Target, a DUF465 domain-containing protein from Alphaproteobacteria: MDGEFLDQQTLTETIEGLREQHVALNHEVDALTENGVIDQLKYARLKKEKLRIKDAISHLEDQLTPDIIA

Starting nanobody: QVQLQESGGGLVQAGGSLRLSCTTSGFTSSLYLDSWFRQAPGEEREFVGAIIEVSSSTDYADSVKGRFTISRDNAKNTFYLQMNSLKTEDTAVYYCAKADIRSLSRAPREFDYWGQGTQVTVSS

In silico complex, binder last:
């Protein structure tokens, strides 16, 4: 096996993709709450997914070398 | 319940091409690494390649670079392995697998979900 992890470029691109998805979820949550009547199951699901994405970003950022981020 | 199912395996002549599909169901997020592995008789499962769902970034084992391509079709919940310029040493059972995005690993033990496998046989 060529080593256990994918390369650093893939790691950087994954973090960028996760950040974009997090922004999209923020907008979806904002749209869901604008009308004052909230689908509680959908809201809870979206909040849980946002937390999962934040956790994934933090985890992956711990694996980056500082020079890649700038 | 989550499921993965491979299809598209078969017999092909060396130098030929084949496309494998992995149809998935029950997954509700894009927080996965989608990978292909293969296993020849008497050998350990070998990483072939992966695609990151959120970024579409790909990574490949050195033995298949330039010959194999992974892609996804989100509308069909399917990812693919396009195999070109096939060699007899590509003969194996091919498995699709998914792992949590936090793993970003080539190791089979880090993959939580596996298909049943599809046989690819490359004749000389």

All complexes were modelled, and the binding outcomes drawn from them are predictions, not measurements.

## Mutant 1

Tyr32→His + Ser57→Asn + Arg106→Asp was annotated as strongly affinity-reducing in prediction. No reliable pose emerged. In the parent, binder Arg106 formed a salt bridge with target Asp2 and lay against Glu4, so an aspartate there may have been repelled.

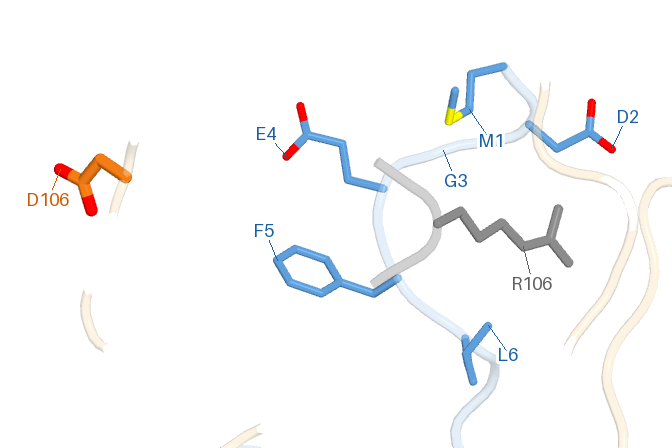
Arg106→Asp overlaid on the parent's pose, with the old side chain gray, the new one orange and target Met1 to Leu6 blue. Each close-up shows one of several predicted models, with close polar atoms joined by dashes; the description keeps to bonds found in a majority of the models.

## Mutant 2

Ser55→Tyr + Asp59→Leu + Arg106→Met was predicted to weaken binding greatly. The binder could not be placed with confidence. Methionine lacks the charge to pair with target Asp2, though the replacements beside target Glu13 and Leu6 may also have mattered.

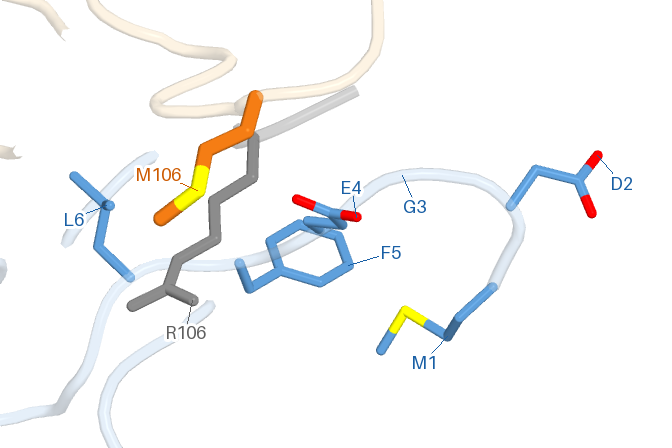
Arg106→Met beside target Met1 to Leu6.

## Mutant 3

The computed verdict on Ser30→Met + Ser105→Ile + Ala107→Val was steady binding, and the parent stayed. Hydrogen bonds to target Gln21 and the Glu4 backbone disappeared, while binder Ile105 and Val107 settled against target Phe5 and Glu4, respectively. Added packing may have offset the polar losses.

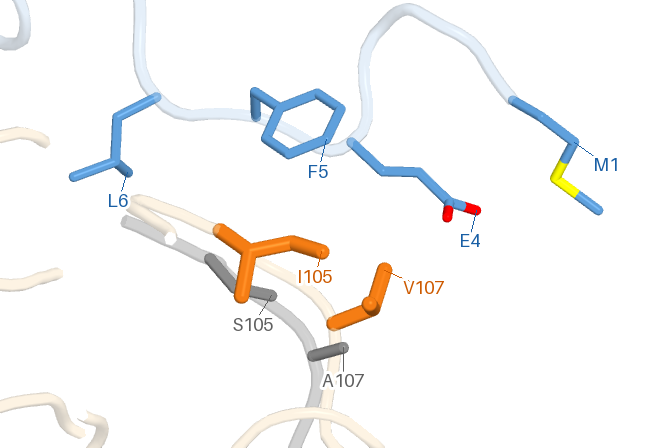
Ser105→Ile + Ala107→Val near target Glu4, Phe5 and Leu6.

## Mutant 4

Val54→Thr + Ser103→Asn + Ala107→Tyr was modelled as sharply affinity-reducing. Without a dependable pose, the cause remained uncertain. Binder Val54 had rested on target Gly17 and Leu18, a nonpolar patch that might disfavor threonine's hydroxyl, and tyrosine might have crowded target Glu4.

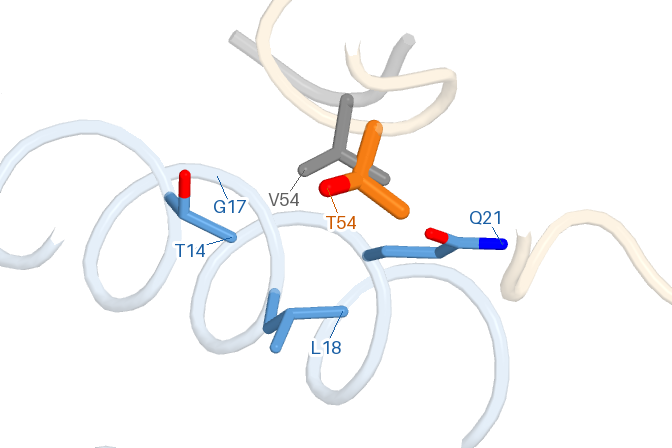
Val54→Thr among target Thr14, Gly17, Leu18 and Gln21.

## Mutant 5

Ser105→Thr + Arg106→Leu greatly weakened predicted binding. Again no trustworthy complex formed. Threonine retains a hydroxyl like the serine that bonded to the target's Glu4 backbone, which made the loss of arginine's charge the likelier cause.

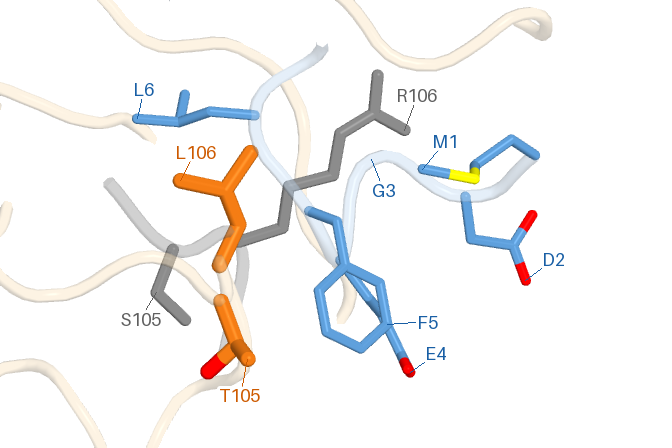
Ser105→Thr + Arg106→Leu alongside target Met1 to Leu6.

## Mutant 6

For Ser30→Val + Ile52→Val, the predicted verdict was improved binding, and this mutant became the parent. Binder Val30 gave up serine's hydrogen bond to target Gln21 and only grazed Gln21 and Glu49. Binder Val52 kept its contact with target Thr14 but lost Thr10. These lighter contacts did not explain the gain.

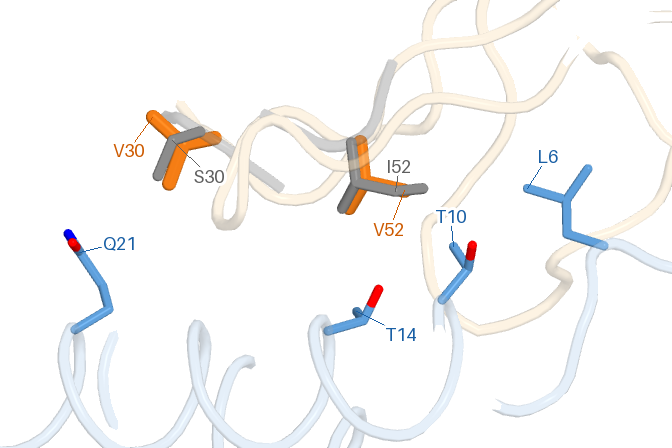
Ser30→Val + Ile52→Val with target Leu6, Thr10, Thr14 and Gln21.

## Mutant 7

Arg102→Tyr + Arg109→Glu was computed to be affinity-neutral and was not kept. Salt bridges to target Asp55 and Glu4 vanished, but the tyrosine lay against target Asp55, Ala56 and His59. New contacts elsewhere, with target Glu49 and the Asp7 backbone, may have compensated. Neither arginine appeared indispensable.

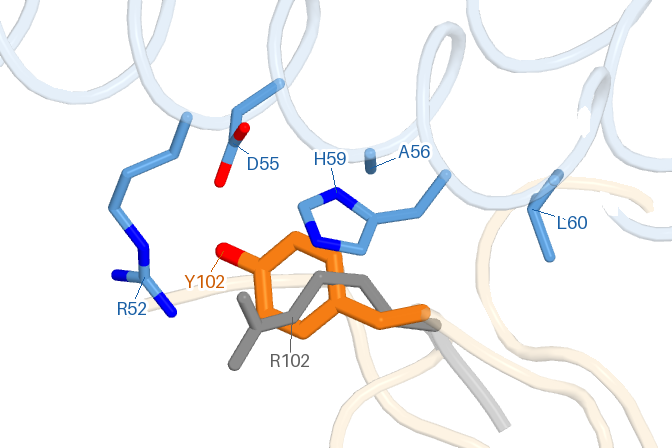
Arg102→Tyr facing target Asp55, Ala56 and His59.

## Mutant 8

Leu31→Ile + Ile101→Leu weakened modelled binding. Binder residue 31 still met target Arg52 and Ile53, and residue 101 still met target Thr14, but binder Leu104 lost its own contact with Thr14. Shifting the side-chain branch points may have disturbed the fit.

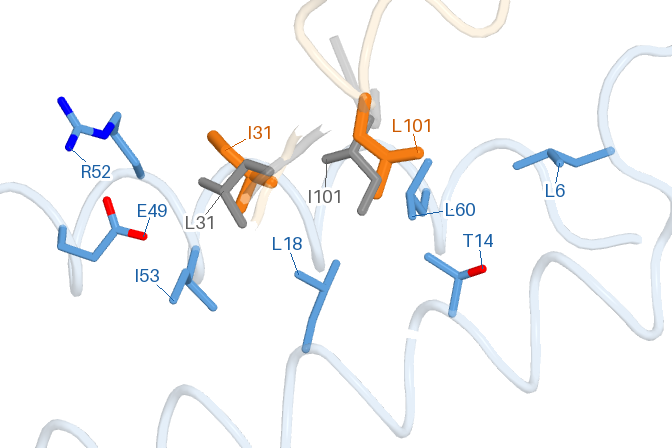
Leu31→Ile + Ile101→Leu near target Thr14, Arg52 and Ile53.

## Mutant 9

The verdict for Leu31→Tyr + Arg102→Leu was worsened binding in the model. The tyrosine reached target Leu18 and hydrogen-bonded to Glu49, but binder Ser29 lost its bond to that glutamate, and the leucine could not maintain the salt bridge to target Asp55. The new contacts apparently did not repay those losses.

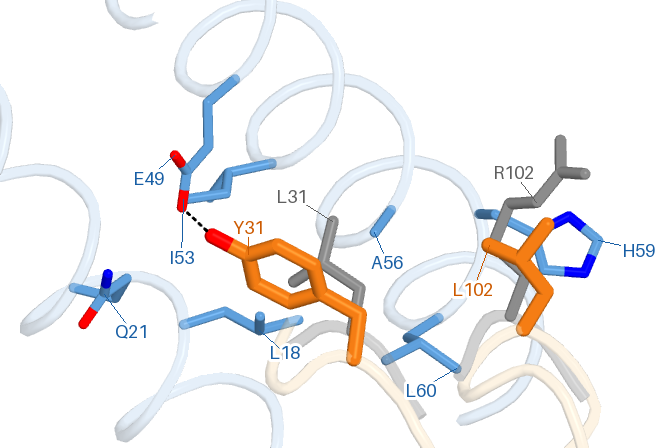
Leu31→Tyr + Arg102→Leu with target Leu18, Glu49, Ala56 and His59.

## Mutant 10

Asp59→Glu + Arg102→His + Ala107→Arg was predicted to be affinity-enhancing and became the parent. The longer binder Glu59 hydrogen-bonded to target Thr10 and the Asp7 backbone, despite Asp7's like charge. Binder His102 replaced the salt bridge to target Asp55 with a hydrogen bond and packing, while Arg107 leaned on target Glu4. Any of the three could have contributed.

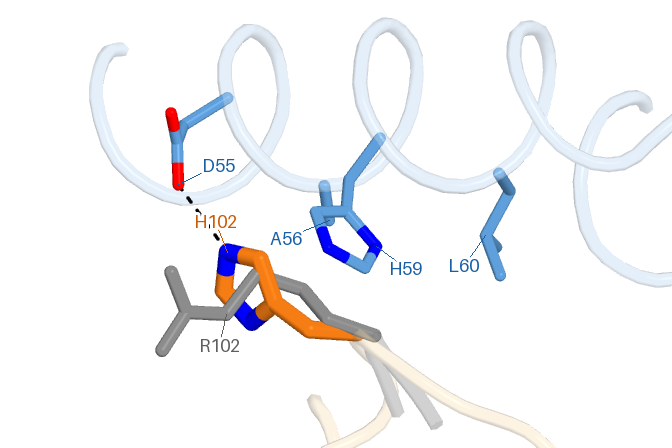
Arg102→His against target Asp55, Ala56, His59 and Leu60.

## Mutant 11

Glu59→Asp + Ile101→Val had essentially no effect on predicted binding, so the parent stood. The shorter aspartate lost the bond to target Thr10 but kept the one to the Asp7 backbone. The valine contacted target Leu18 instead of Thr14. Both effects could have been small, or they could have cancelled.

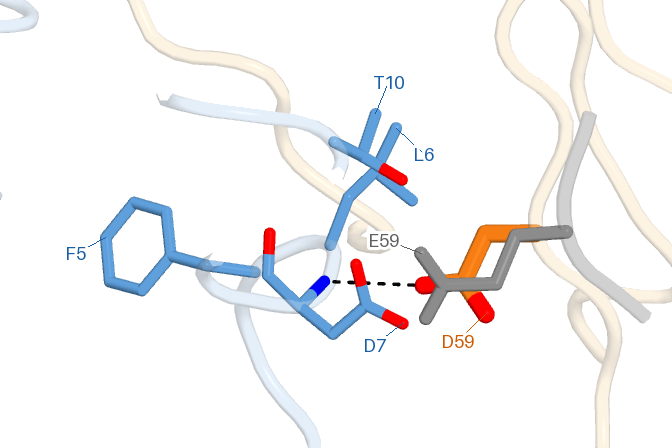
Glu59→Asp near target Phe5, Leu6, Asp7 and Thr10.

## Mutant 12

For Glu59→His + His102→Val + Arg106→Asn, the computed verdict was much worse binding. The salt bridge to target Asp2 went, as did hydrogen bonds to target Asp7, Thr10 and Asp55. Binder residues 104 to 106 also lost their bonds to the target's Glu4 and Leu6 backbone, suggesting that CDR3 had loosened from the N-terminal loop.

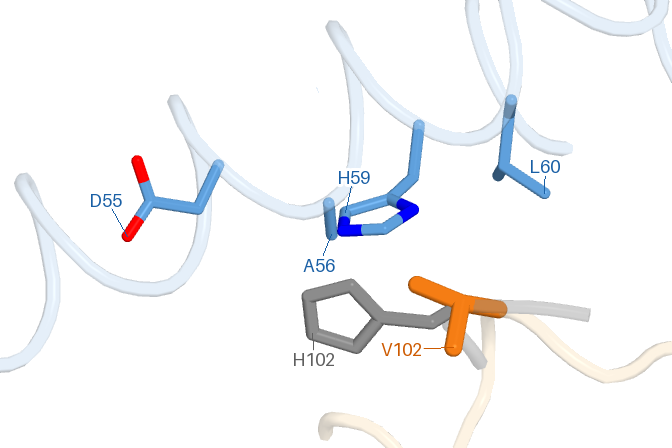
His102→Val beside target Asp55, Ala56, His59 and Leu60.

## Mutant 13

Ile101→Val + Phe111→Tyr was modelled as affinity-enhancing and was adopted as the parent. Binder Val101 again traded target Thr14 for Leu18, plausibly a better hydrophobic partner. Neither aromatic residue at binder position 111 made lasting contact with the target, so any contribution there was probably indirect. The two replacements were not tested singly.

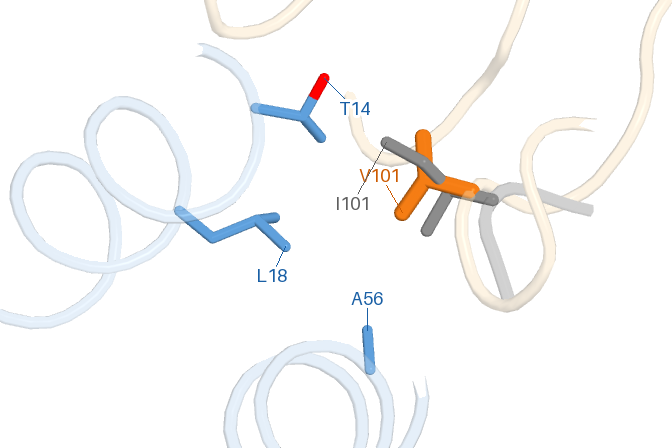
Ile101→Val among target Thr14, Leu18 and Ala56.

## Mutant 14

Ser29→Glu + Leu33→Pro weakened computed binding severely. The glutamate gained a salt bridge to target Arg52, but the proline abandoned target Leu6, and binder Leu31 came away from target Glu49, Arg52 and Ile53. Proline's constrained backbone may have reshaped CDR1.

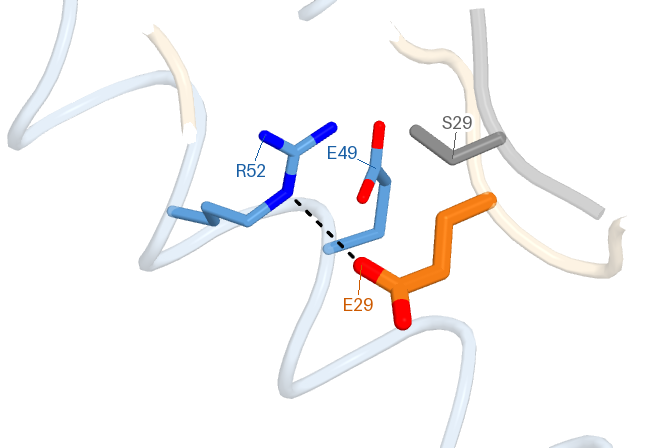
Ser29→Glu with target Glu49 and Arg52.

## Mutant 15

The predicted verdict on Ser103→Thr + Leu104→His was steady binding, and the parent was retained. Binder His104 preserved the backbone pairing with target Leu6 and the packing against Leu11 and Leu60, adding bonds to the Leu6 and Asp7 backbone. Binder Thr103 remained peripheral. Loss of the salt bridge between binder Asp100 and target Arg52 may have offset any gain.

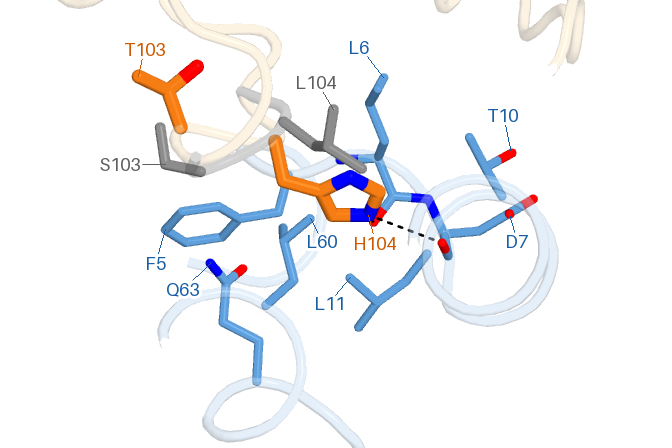
Ser103→Thr + Leu104→His near target Leu6, Asp7, Leu11 and Leu60.

## Mutant 16

Leu31→Ile + Arg106→His was predicted to be affinity-reducing. The histidine held the backbone bond to target Glu4 but lost the Asp2 salt bridge, while the isoleucine exchanged target Glu49 for Leu18. Both binder positions had figured in earlier setbacks, and either could have been responsible.

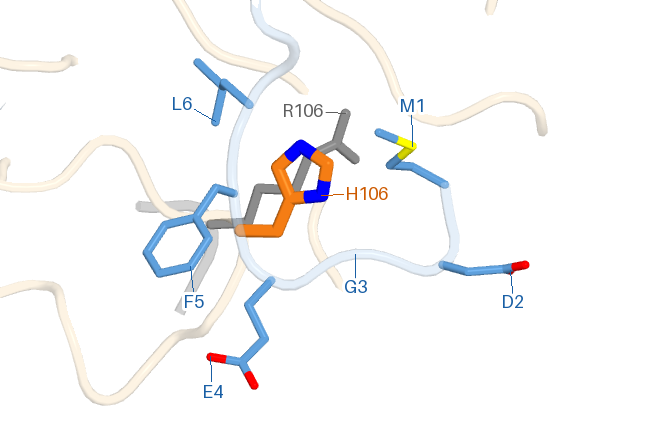
Arg106→His next to target Met1 to Leu6.

## Mutant 17

Val52→Leu + Arg107→Ser greatly weakened modelled binding. The serine forfeited arginine's salt bridge to target Glu4 and merely brushed it. The leucine still met target Thr14, but binder Ser55 lost target Glu13. Lost charge pairing, a displaced CDR2 or both may have caused the drop.

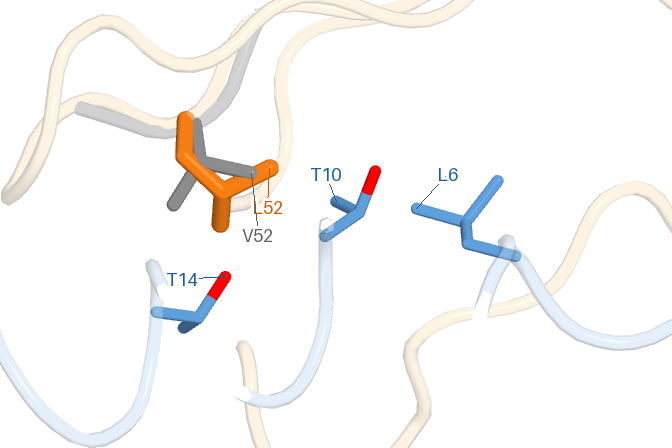
Val52→Leu near target Leu6, Thr10 and Thr14.

## Overall result

Mutant 13 was the best design, predicted to bind far better than the start, with moderate confidence in its modelled interface. It carried Ser30→Val + Ile52→Val + Asp59→Glu + Ile101→Val + Arg102→His + Ala107→Arg + Phe111→Tyr.

Final nanobody: QVQLQESGGGLVQAGGSLRLSCTTSGFTSVLYLDSWFRQAPGEEREFVGAIVEVSSSTEYADSVKGRFTISRDNAKNTFYLQMNSLKTEDTAVYYCAKADVHSLSRRPREYDYWGQGTQVTVSS

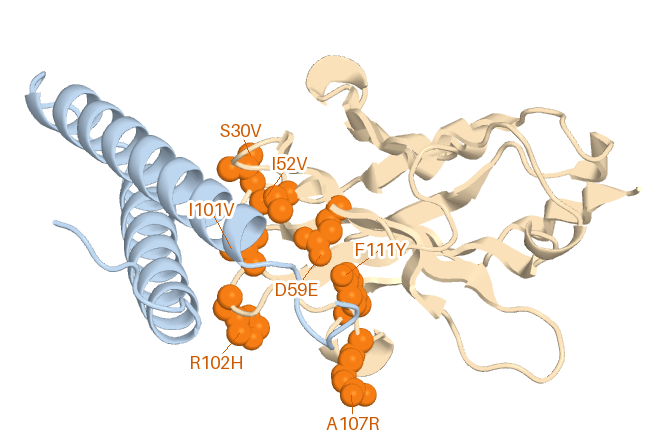
The final complex, with the target pale blue, the binder pale orange and side chains differing from the start as orange spheres.

## What the predictions favored

The predictions favored a CDR3 that gripped the target's acidic N-terminal loop, with binder residues 104 to 106 hydrogen-bonding to its backbone and Arg106 and Arg107 pairing with target Asp2 and Glu4. Against the helices, they favored aliphatic binder side chains: Leu31 on target Arg52 and Ile53, valines at 52, 54 and 101 around target Thr14 and Leu18, and Leu104 on target Leu11 and Leu60. Binder Leu33 and Phe47 covered target Leu6, and Glu59 had the reach to bond with target Thr10. Binder position 102 tolerated histidine or tyrosine, and 104 tolerated histidine.

Because replacements always came in groups, individual warnings remained inferences. Every mutant lacking binder Arg106 or Leu31 fared worse in prediction. The models also argued against proline at binder position 33, threonine at 54, and leucine at 52 combined with the loss of Arg107.